Engineer: The surface this minibinder covers is a leucine-rich patch of helix and loops, with arginines at its edge, on an LRAT domain-containing protein from Ostreidae, the oysters.

Target sequence, possibly a single domain: MINTFLLTIGCVVVLLSGQTSAWLLEKSHSQCHGGKPYYFGTTDLLCKLGRRSVRAPSRFSLGLSHGWILFDGEYFEWGVSGDSYHYGSTLTDADHCKTVRESQPAGYSQLDRACIEKCARSYKGRYGAYHLLTNNCHDFANRISEVLCNHTQCPGWCH

Starting binder: NYSDAEVSAIVSAILKANAEAIVNKFSGSERSSLKEYLLKQVDEYSEYLSKEDYDYIVDKLRQ

Modelled complex:
Amino acid sequence: MINTFLLTIGCVVVLLSGQTSAWLLEKSHSQCHGGKPYYFGTTDLLCKLGRRSVRAPSRFSLGLSHGWILFDGEYFEWGVSGDSYHYGSTLTDADHCKTVRESQPAGYSQLDRACIEKCARSYKGRYGAYHLLTNNCHDFANRISEVLCNHTQCPGWCH
Amino acid sequence: NYSDAEVSAIVSAILKANAEAIVNKFSGSERSSLKEYLLKQVDEYSEYLSKEDYDYIVDKLRQ
């Protein structure tokens, strides 16, 4: 674990605090086992801002992306319009913006979507207001990934 | 709703933060490779940057 984390840090570029967290956590994502798979994905951020969609960039590119989680038949997003969360069977703006789900699961979880819905609703109370560089949609996705991977019971802050 | 100015501010803030991280946290060939990659991204998104911000980011990456 420590050696893997140090190697990941040595290879990973620290570009944005949110993207940095996602990058580090993704390098260790194969450690969570059992239950239902979950996936990272993106929506073209420029399209969500009302501009032309070209492609959904990967969450690791230096390009502009809106990150989210797919788990147990639901998409989970934060920062859709500032401090707001969204979850449901469809992504916001997916009817007109390019999206991509990563082909491999980021991990597996014994939790269910009802737990993650609680986490989404409780997220602002736990982590504060939306911030483009320090508490953005990618930070949300990474923290939900940590919940999914590291817990067998819904955390108490998810209420 | 996002005006051209709001979109420009968002794109600029993200690319400036990336440029700052590259020049401050890396060195040698790794930093050079990341500067090259970010310069390509800056060009890809240049239509959403003011000339002032574009020049600032490019000059930052030349350090």
């Amino acid at each position: 674990m420590i050696n893997t984390f140090l190697l990941t840090i040595g290879c990973v570029v620290v570009l944005l605090s949110g993207q940095t967290s996602a990058w580090l956590l993704e390098k260790s994502h194969s450690q969570c086992h059992g239950g239902k798979p979950y996936y990272f994905g993106t929506t073209d951020l420029l399209c969500k801002l009302g501009r032309r969609s070209v492609r959904a960039p990967s969450r690791f590119s230096l390009g502009l992306s809106h990150g989210w989680i797919l788990f147990d038949g639901e998409y989970f997003e934060w920062g859709v319009s500032g401090d707001s969360y969204h979850y449901g069977s469809t992504l916001t703006d997916a009817d007109h913006c390019k999206t991509v789900r990563e082909s491999q699961p980021a991990g597996y979880s014994q939790l269910d979507r009802a737990c993650i819905e609680k986490c989404a609703r409780s997220y602002k109370g736990r982590y504060g207001a939306y911030h483009l560089l320090t508490n953005n949609c990618h930070d949300f996705a990474n923290r939900i990934s940590e919940v999914l991977c590291n817990h067998t019971q819904c955390p108490g802050w998810c209420h | 709703n996002y005006s051209d100015a709001e979109v420009s501010a968002i794109v600029s803030a993200i690319l400036k933060a990336n440029a700052e991280a590259i020049v401050n946290k890396f060195s040698g060939s790794e930093r050079s490779s990341l500067k090259e990659y970010l310069l390509k991204q800056v060009d890809e998104y240049s239509e959403y940057l003011s000339k002032e911000d574009y020049d600032y980011i490019v000059d930052k990456l030349r350090q």

How do they meet?

Analyst: All structures and outcomes here come from a prediction model, with no binding measured. The binder's first helix lies against target L49, L64 and L132, and its second against L46, L62 and G63. Binder Y2, S3, D4, V7 and Y48 gather around target R51.

Engineer: How does a mutant with V to I at position 11, I to K at 14 and Y to G at 45 change binding?

Analyst: It erodes predicted binding. The pose moves, and I11 adds target L46 to its L64 contact, but K14 trades L64 and L132 for L45 and G63. G45 gives up the tyrosine's hold on L46, G63 and L64. Burying a charge and removing a ring could both be costly among leucines.

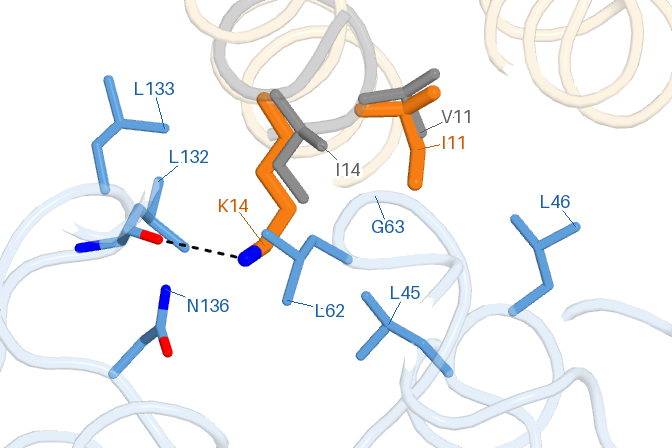
I to K at 14 and V to I at 11 near target L45, L46 and G63, with old side chains gray, new ones orange and target residues blue. Dashes in these pictures mark polar contacts in a single prediction; only those that persist from model to model count as bonds in the text.

Engineer: Would V to K at position 7 with I to L at 22 bind more weakly or more strongly?

Analyst: Much more weakly, most likely; the model cannot place this mutant reliably. V7 rests against target R51, while I22 has no lasting contact. A lysine beside that arginine may be repelled, though the replacements aren't separated.

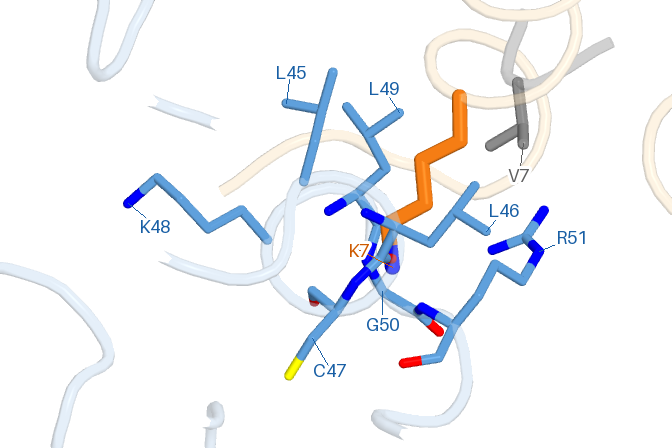
V to K at 7, overlaid on the earlier pose, near target L49 and R51.

Engineer: Consider N to S at position 18, A to Y at 21 and K to F at 25. Do they raise, lower or preserve binding?

Analyst: They lower it, by prediction, and the pose becomes uncertain. Originally N18 meets target L16 and L62, A21 grazes target L15, and K25 has no stable partner. A shorter residue at 18 or the added rings could be responsible.

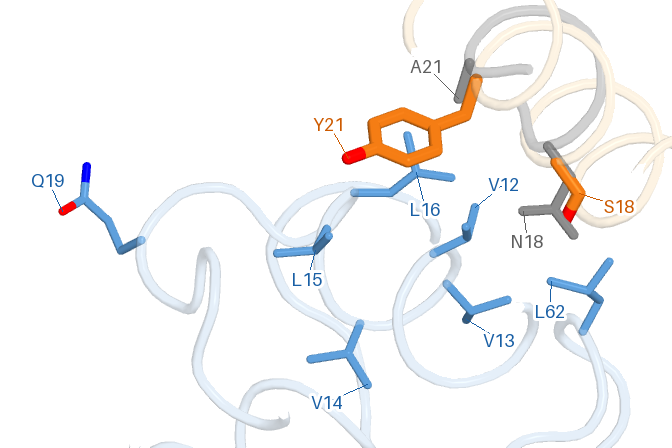
N to S at 18 and A to Y at 21 near target L15, L16 and L62.

Engineer: Does S to T at position 3 with A to K at 21 improve binding, or is it a liability?

Analyst: Neither; it's predicted to be neutral. T3 keeps the backbone hydrogen bond to target R51, which needs no particular side chain. In a shifted pose, K21 leans on target L16 where alanine only brushed L15, to no evident benefit.

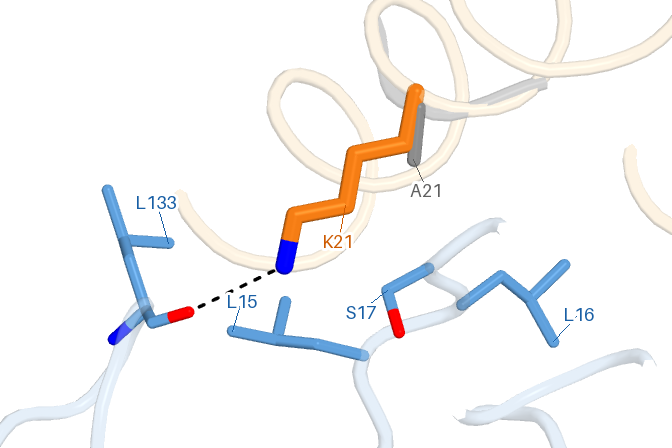
A to K at 21 near target L15 and L16, with the old binder overlaid on the new pose.

Engineer: With F to Y at position 26 and E to D at 30, is binding less or more avid?

Analyst: About equally avid, in the model. F26 rests on target V12, whereas Y26 just skims G18. D30 gains a contact with target L24, and binder E47 forms a salt bridge with R52. These conservative replacements seem only to exchange peripheral contacts.

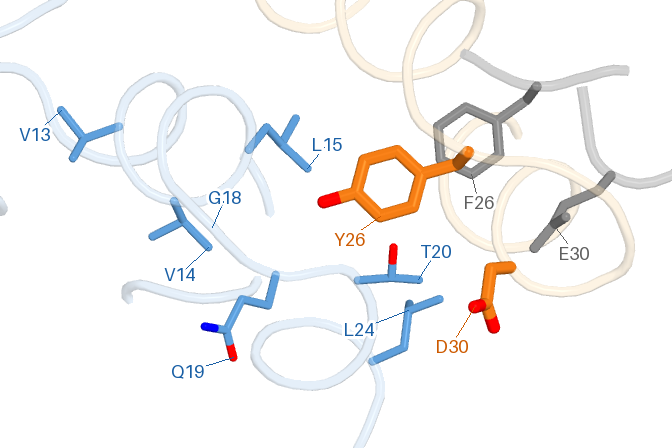
F to Y at 26 and E to D at 30 near target G18 and L24.

Engineer: Should Y to S at position 2, K to Y at 25 and L to I at 38 count as a gain in binding?

Analyst: No, the mutant is predicted to lose binding. S2 still meets target L49 and bonds to R51 through the backbone, and I38 stays on L62. Y25 newly reaches target L16, and the bridge from binder E47 to R52 appears again. The contacts don't explain the loss, though serine offers L49 far less surface than tyrosine.

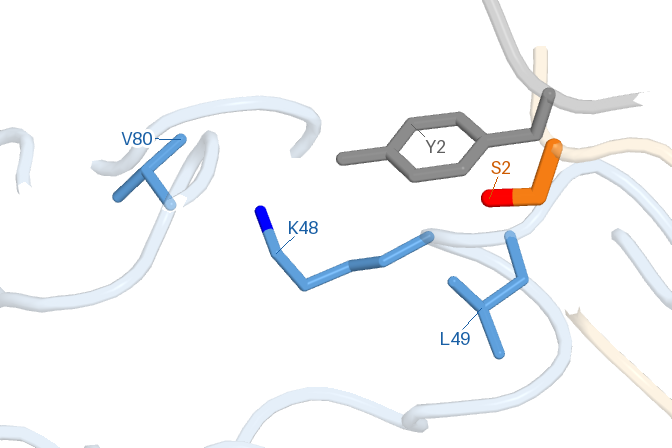
Y to S at 2 near target K48 and L49.

Engineer: What happens to binding with S to Y at position 3, N to Y at 18 and K to Y at 25?

Analyst: Predicted binding erodes sharply, leaving no dependable pose. S3 normally bonds to target R51 through the backbone, and N18 sits against L16 and L62. Y25 was accommodated in the previous mutant's pose, so crowding at 3 or 18 seems likelier.

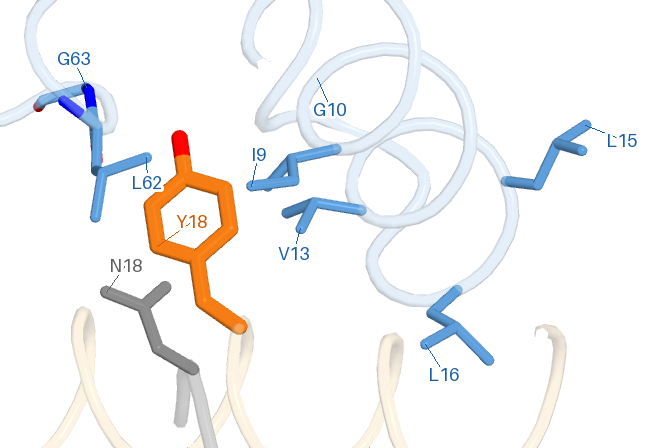
N to Y at 18 near target L16, L62 and G63.

Engineer: Would I to F at position 10 with L to W at 38 bind more weakly or more strongly?

Analyst: Far more weakly, the model suggests, and it finds no convincing placement. I10 fits against target L49 and L132, and L38 against L62. Both replacements are hydrophobic, so the trouble may be the size and shape of their rings.

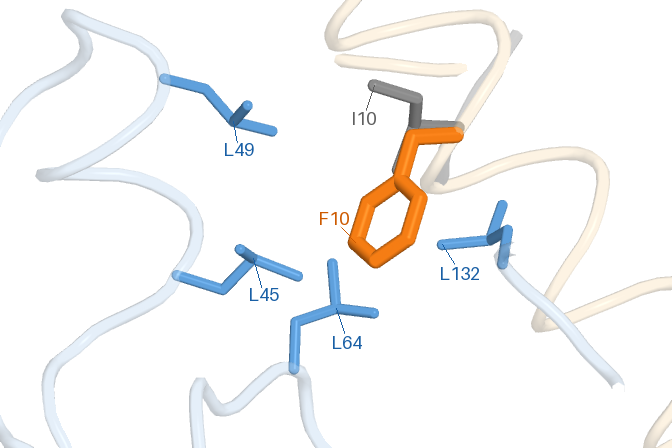
I to F at 10, overlaid on the earlier pose, near target L49 and L132.

Engineer: Take D to N at position 4, V to E at 7 and Y to R at 48. Is binding raised, lowered or preserved?

Analyst: Greatly lowered, by prediction, with the pose unresolved. All three original residues meet target R51: D4 by a salt bridge, V7 and Y48 by packing, with Y48 also covering L46. The new glutamate apparently cannot offset removing that arrangement and introducing a positive charge.

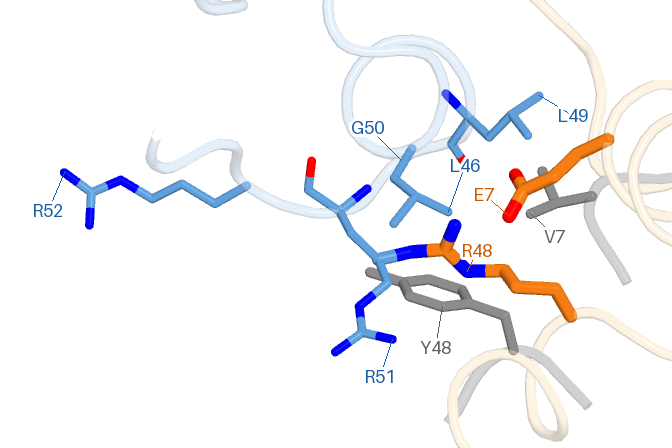
Y to R at 48 and V to E at 7 near target L46, R51 and R52.

Engineer: Is V to Q at position 7 with I to W at 10 an improvement or a liability?

Analyst: A severe predicted liability, with no trustworthy pose. It replaces the valine on target R51 and the isoleucine on L49 and L132. Long polar residues at 7 and rings at 10 have each fared badly, suggesting a snug nonpolar fit, although neither is tested alone.

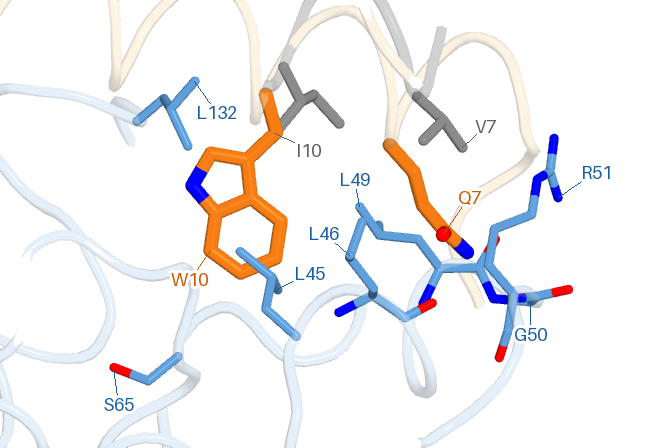
I to W at 10 and V to Q at 7, overlaid on the earlier pose, near target L49, R51 and L132.

Engineer: Does N to Q at position 18 with Y to Q at 37 bind less or more avidly?

Analyst: About as avidly, in the prediction. The binder shifts, and Q18 loses target L16 but keeps L62 and hydrogen bonds to its backbone. Q37 only brushes L62, where the tyrosine lay against it. A gain and a loss may cancel.

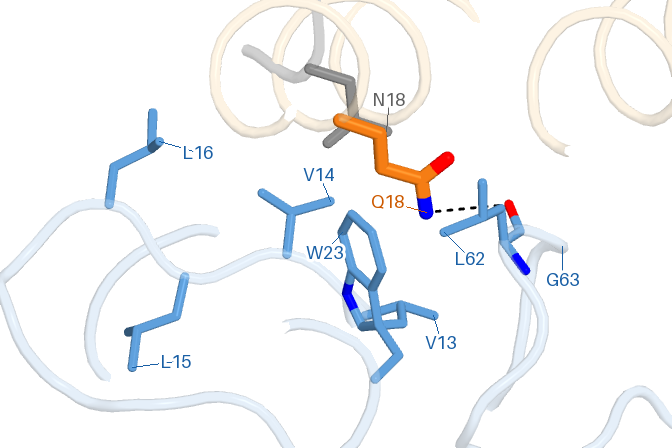
N to Q at 18 near target L16, L62 and G63.

Engineer: Is N to K at position 18 with S to E at 29 a gain-of-binding mutant?

Analyst: Yes, it gains predicted binding and becomes the best design so far. In a shifted pose, K18 exchanges asparagine's packing for hydrogen bonds to the backbone of target L62 and G63, and binder Y45 bonds to the L64 backbone. Lysine's long reach and amino group plausibly suit exposed loop carbonyls. Position 29 stays off the target, though an indirect effect is possible.

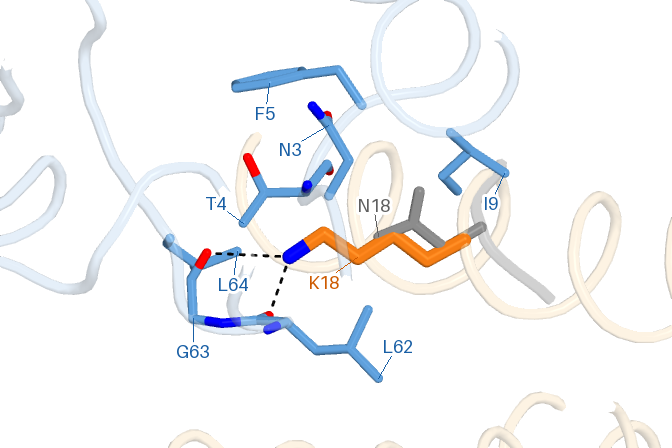
N to K at 18 near target L62, G63 and L64.

Engineer: On that new background, what do K to N at position 25, K to Q at 35 and I to L at 57 do to binding?

Analyst: They erode it, in the model. None of these positions holds a contact with the target before or after, yet binder Y45 loses target G63. The effect may travel through the binder's own packing; the contacts leave the cause open.

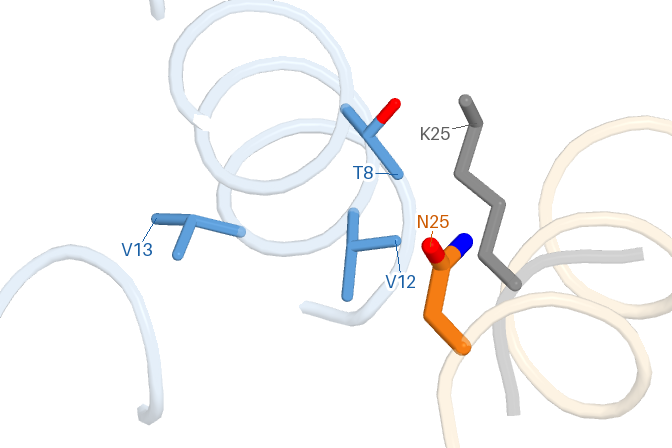
K to N at 25 near target T8, V12 and V13.

Engineer: Would D to S at position 4, I to A at 10 and I to L at 14 be weaker or stronger than the best design so far?

Analyst: Much weaker, most likely. The pose moves, S4 loses the salt bridge to target R51, and A10 scarcely reaches L49 and L132. L14 keeps L64 and L132 and adds L133, so the lost charge and the hollow at 10 are the likelier causes.

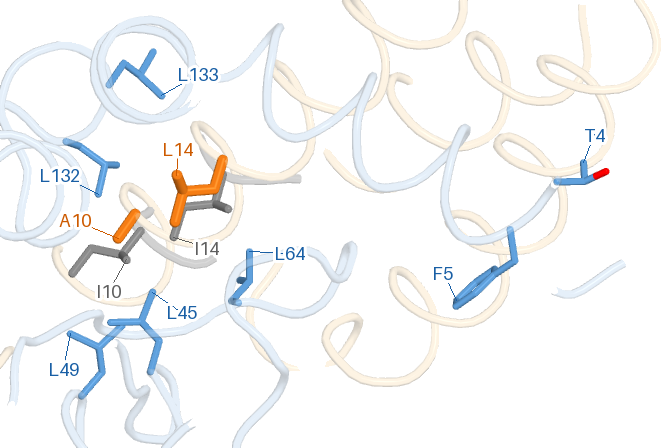
I to L at 14 and I to A at 10 near target L49, L64, L132 and L133.

Engineer: Consider K to N at position 25 and K to Q at 35 again, with Q to V at 41. Do they raise, lower or preserve binding?

Analyst: They raise predicted binding, and all three carry forward. V41 gives up glutamine's hydrogen bond to the target G63 backbone but stays against L62, a natural partner for valine. Binder L15 gains target L64, N25 grazes target L15, and Q35 remains clear. The same lysine replacements lost ground alongside I to L at 57, which points toward V41 without isolating it.

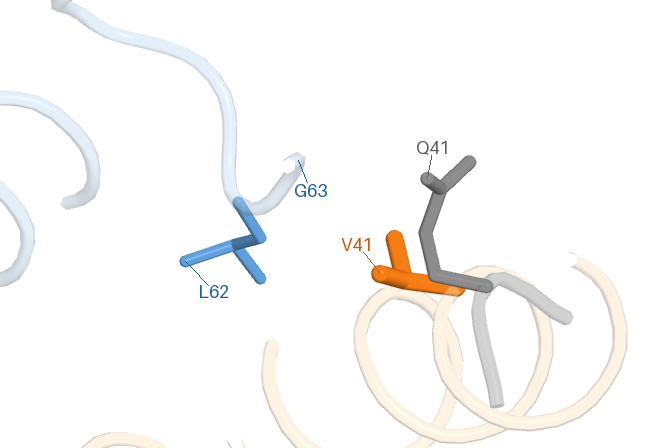
Q to V at 41 near target L62 and G63.

Engineer: Does S to Q at position 3 with Y to E at 37 help or hurt?

Analyst: It improves modelled binding, giving a new best design so far. Q3 loses the backbone bond to target R51 and only skims it. E37 keeps L62 but drops the tyrosine's contact with target I9, and binder S33 leaves target F5. Since contacts are only lost, they don't account for the gain.

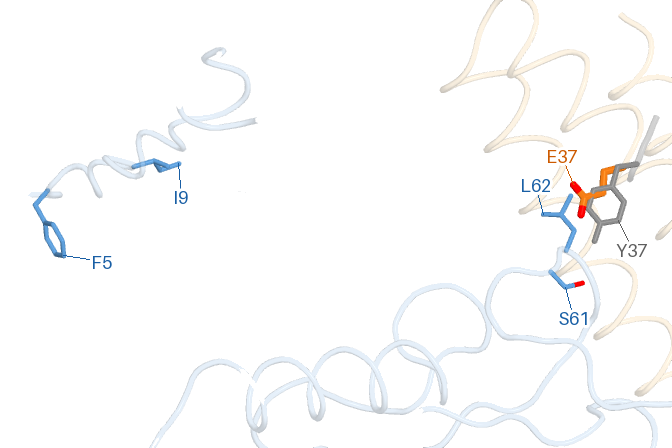
Y to E at 37 near target F5, I9 and L62.

Engineer: Is binding less or more avid with Y to W at position 2 and A to M at 13?

Analyst: Roughly equal, by prediction, so neither is kept. The pose shifts, but W2 retains tyrosine's contact with target L49 and the backbone bond to R51. M13 settles against L132 and L133, which alanine hardly reached. The extra hydrophobic contact brings no apparent advantage.

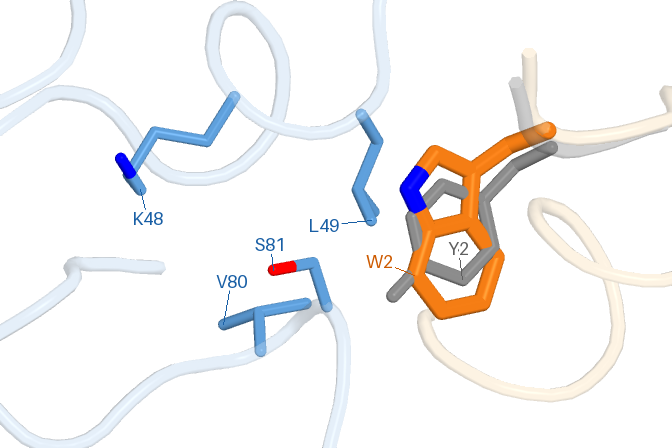
Y to W at 2 near target K48 and L49, with the old binder overlaid on the new pose.

Engineer: Should Y to I at position 2 with E to V at 37 count as gaining binding?

Analyst: No, it loses predicted binding. I2 still meets target L49, but the backbone bond to R51 disappears, perhaps because the branched residue alters the loop. V37 contacts L62 as glutamate does, so the lost bond is a suspect, though either replacement could contribute.

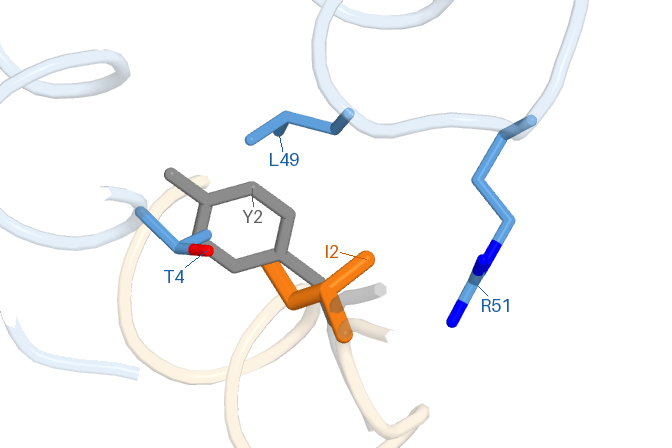
Y to I at 2 near target L49 and R51, with the old binder overlaid on the new pose.

Engineer: Which design is best overall?

Analyst: The one carrying Q3, K18, N25, E29, Q35, E37 and V41. Its predicted binding is far better than the start's, and its interface is modelled confidently.

Its sequence is: NYQDAEVSAIVSAILKAKAEAIVNNFSGEERSSLQEELLKVVDEYSEYLSKEDYDYIVDKLRQ

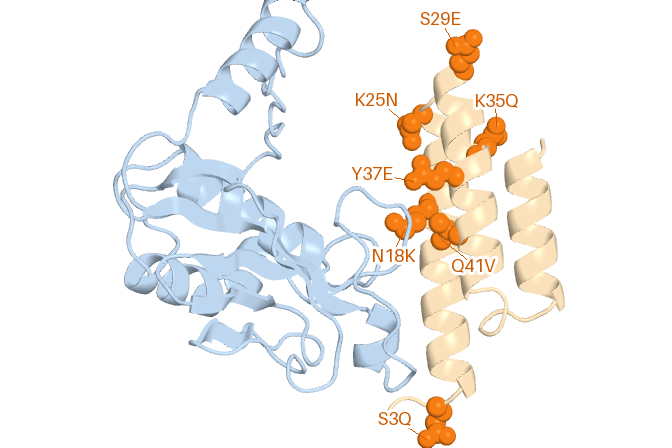
The final complex, with the target pale blue, the binder pale orange and side chains that differ from the start as orange spheres.

Engineer: So what does this target want from a binder?

Analyst: The predictions favor aliphatic side chains on its leucines: binder V7 and I10 at target L49, I10 and I14 at L132, V11, I14 and L15 at L64, and L38 and V41 at L62. Binder Y45 spans target L46, G63 and L64. Around target R51, they favor the acid D4, the ring of Y48, and an aromatic at 2 with its backbone bond intact.

Beside target L62, glutamate at 37 and lysine at 18 each belong to a predicted gain, although the lysine's hydrogen bonds don't persist in the final model. Because replacements come in groups, individual roles remain inferences. The predictions argue against long polar residues at 7, rings or alanine at 10, a charge at 14, tryptophan at 38, glycine at 45, and removing the acid that pairs with target R51.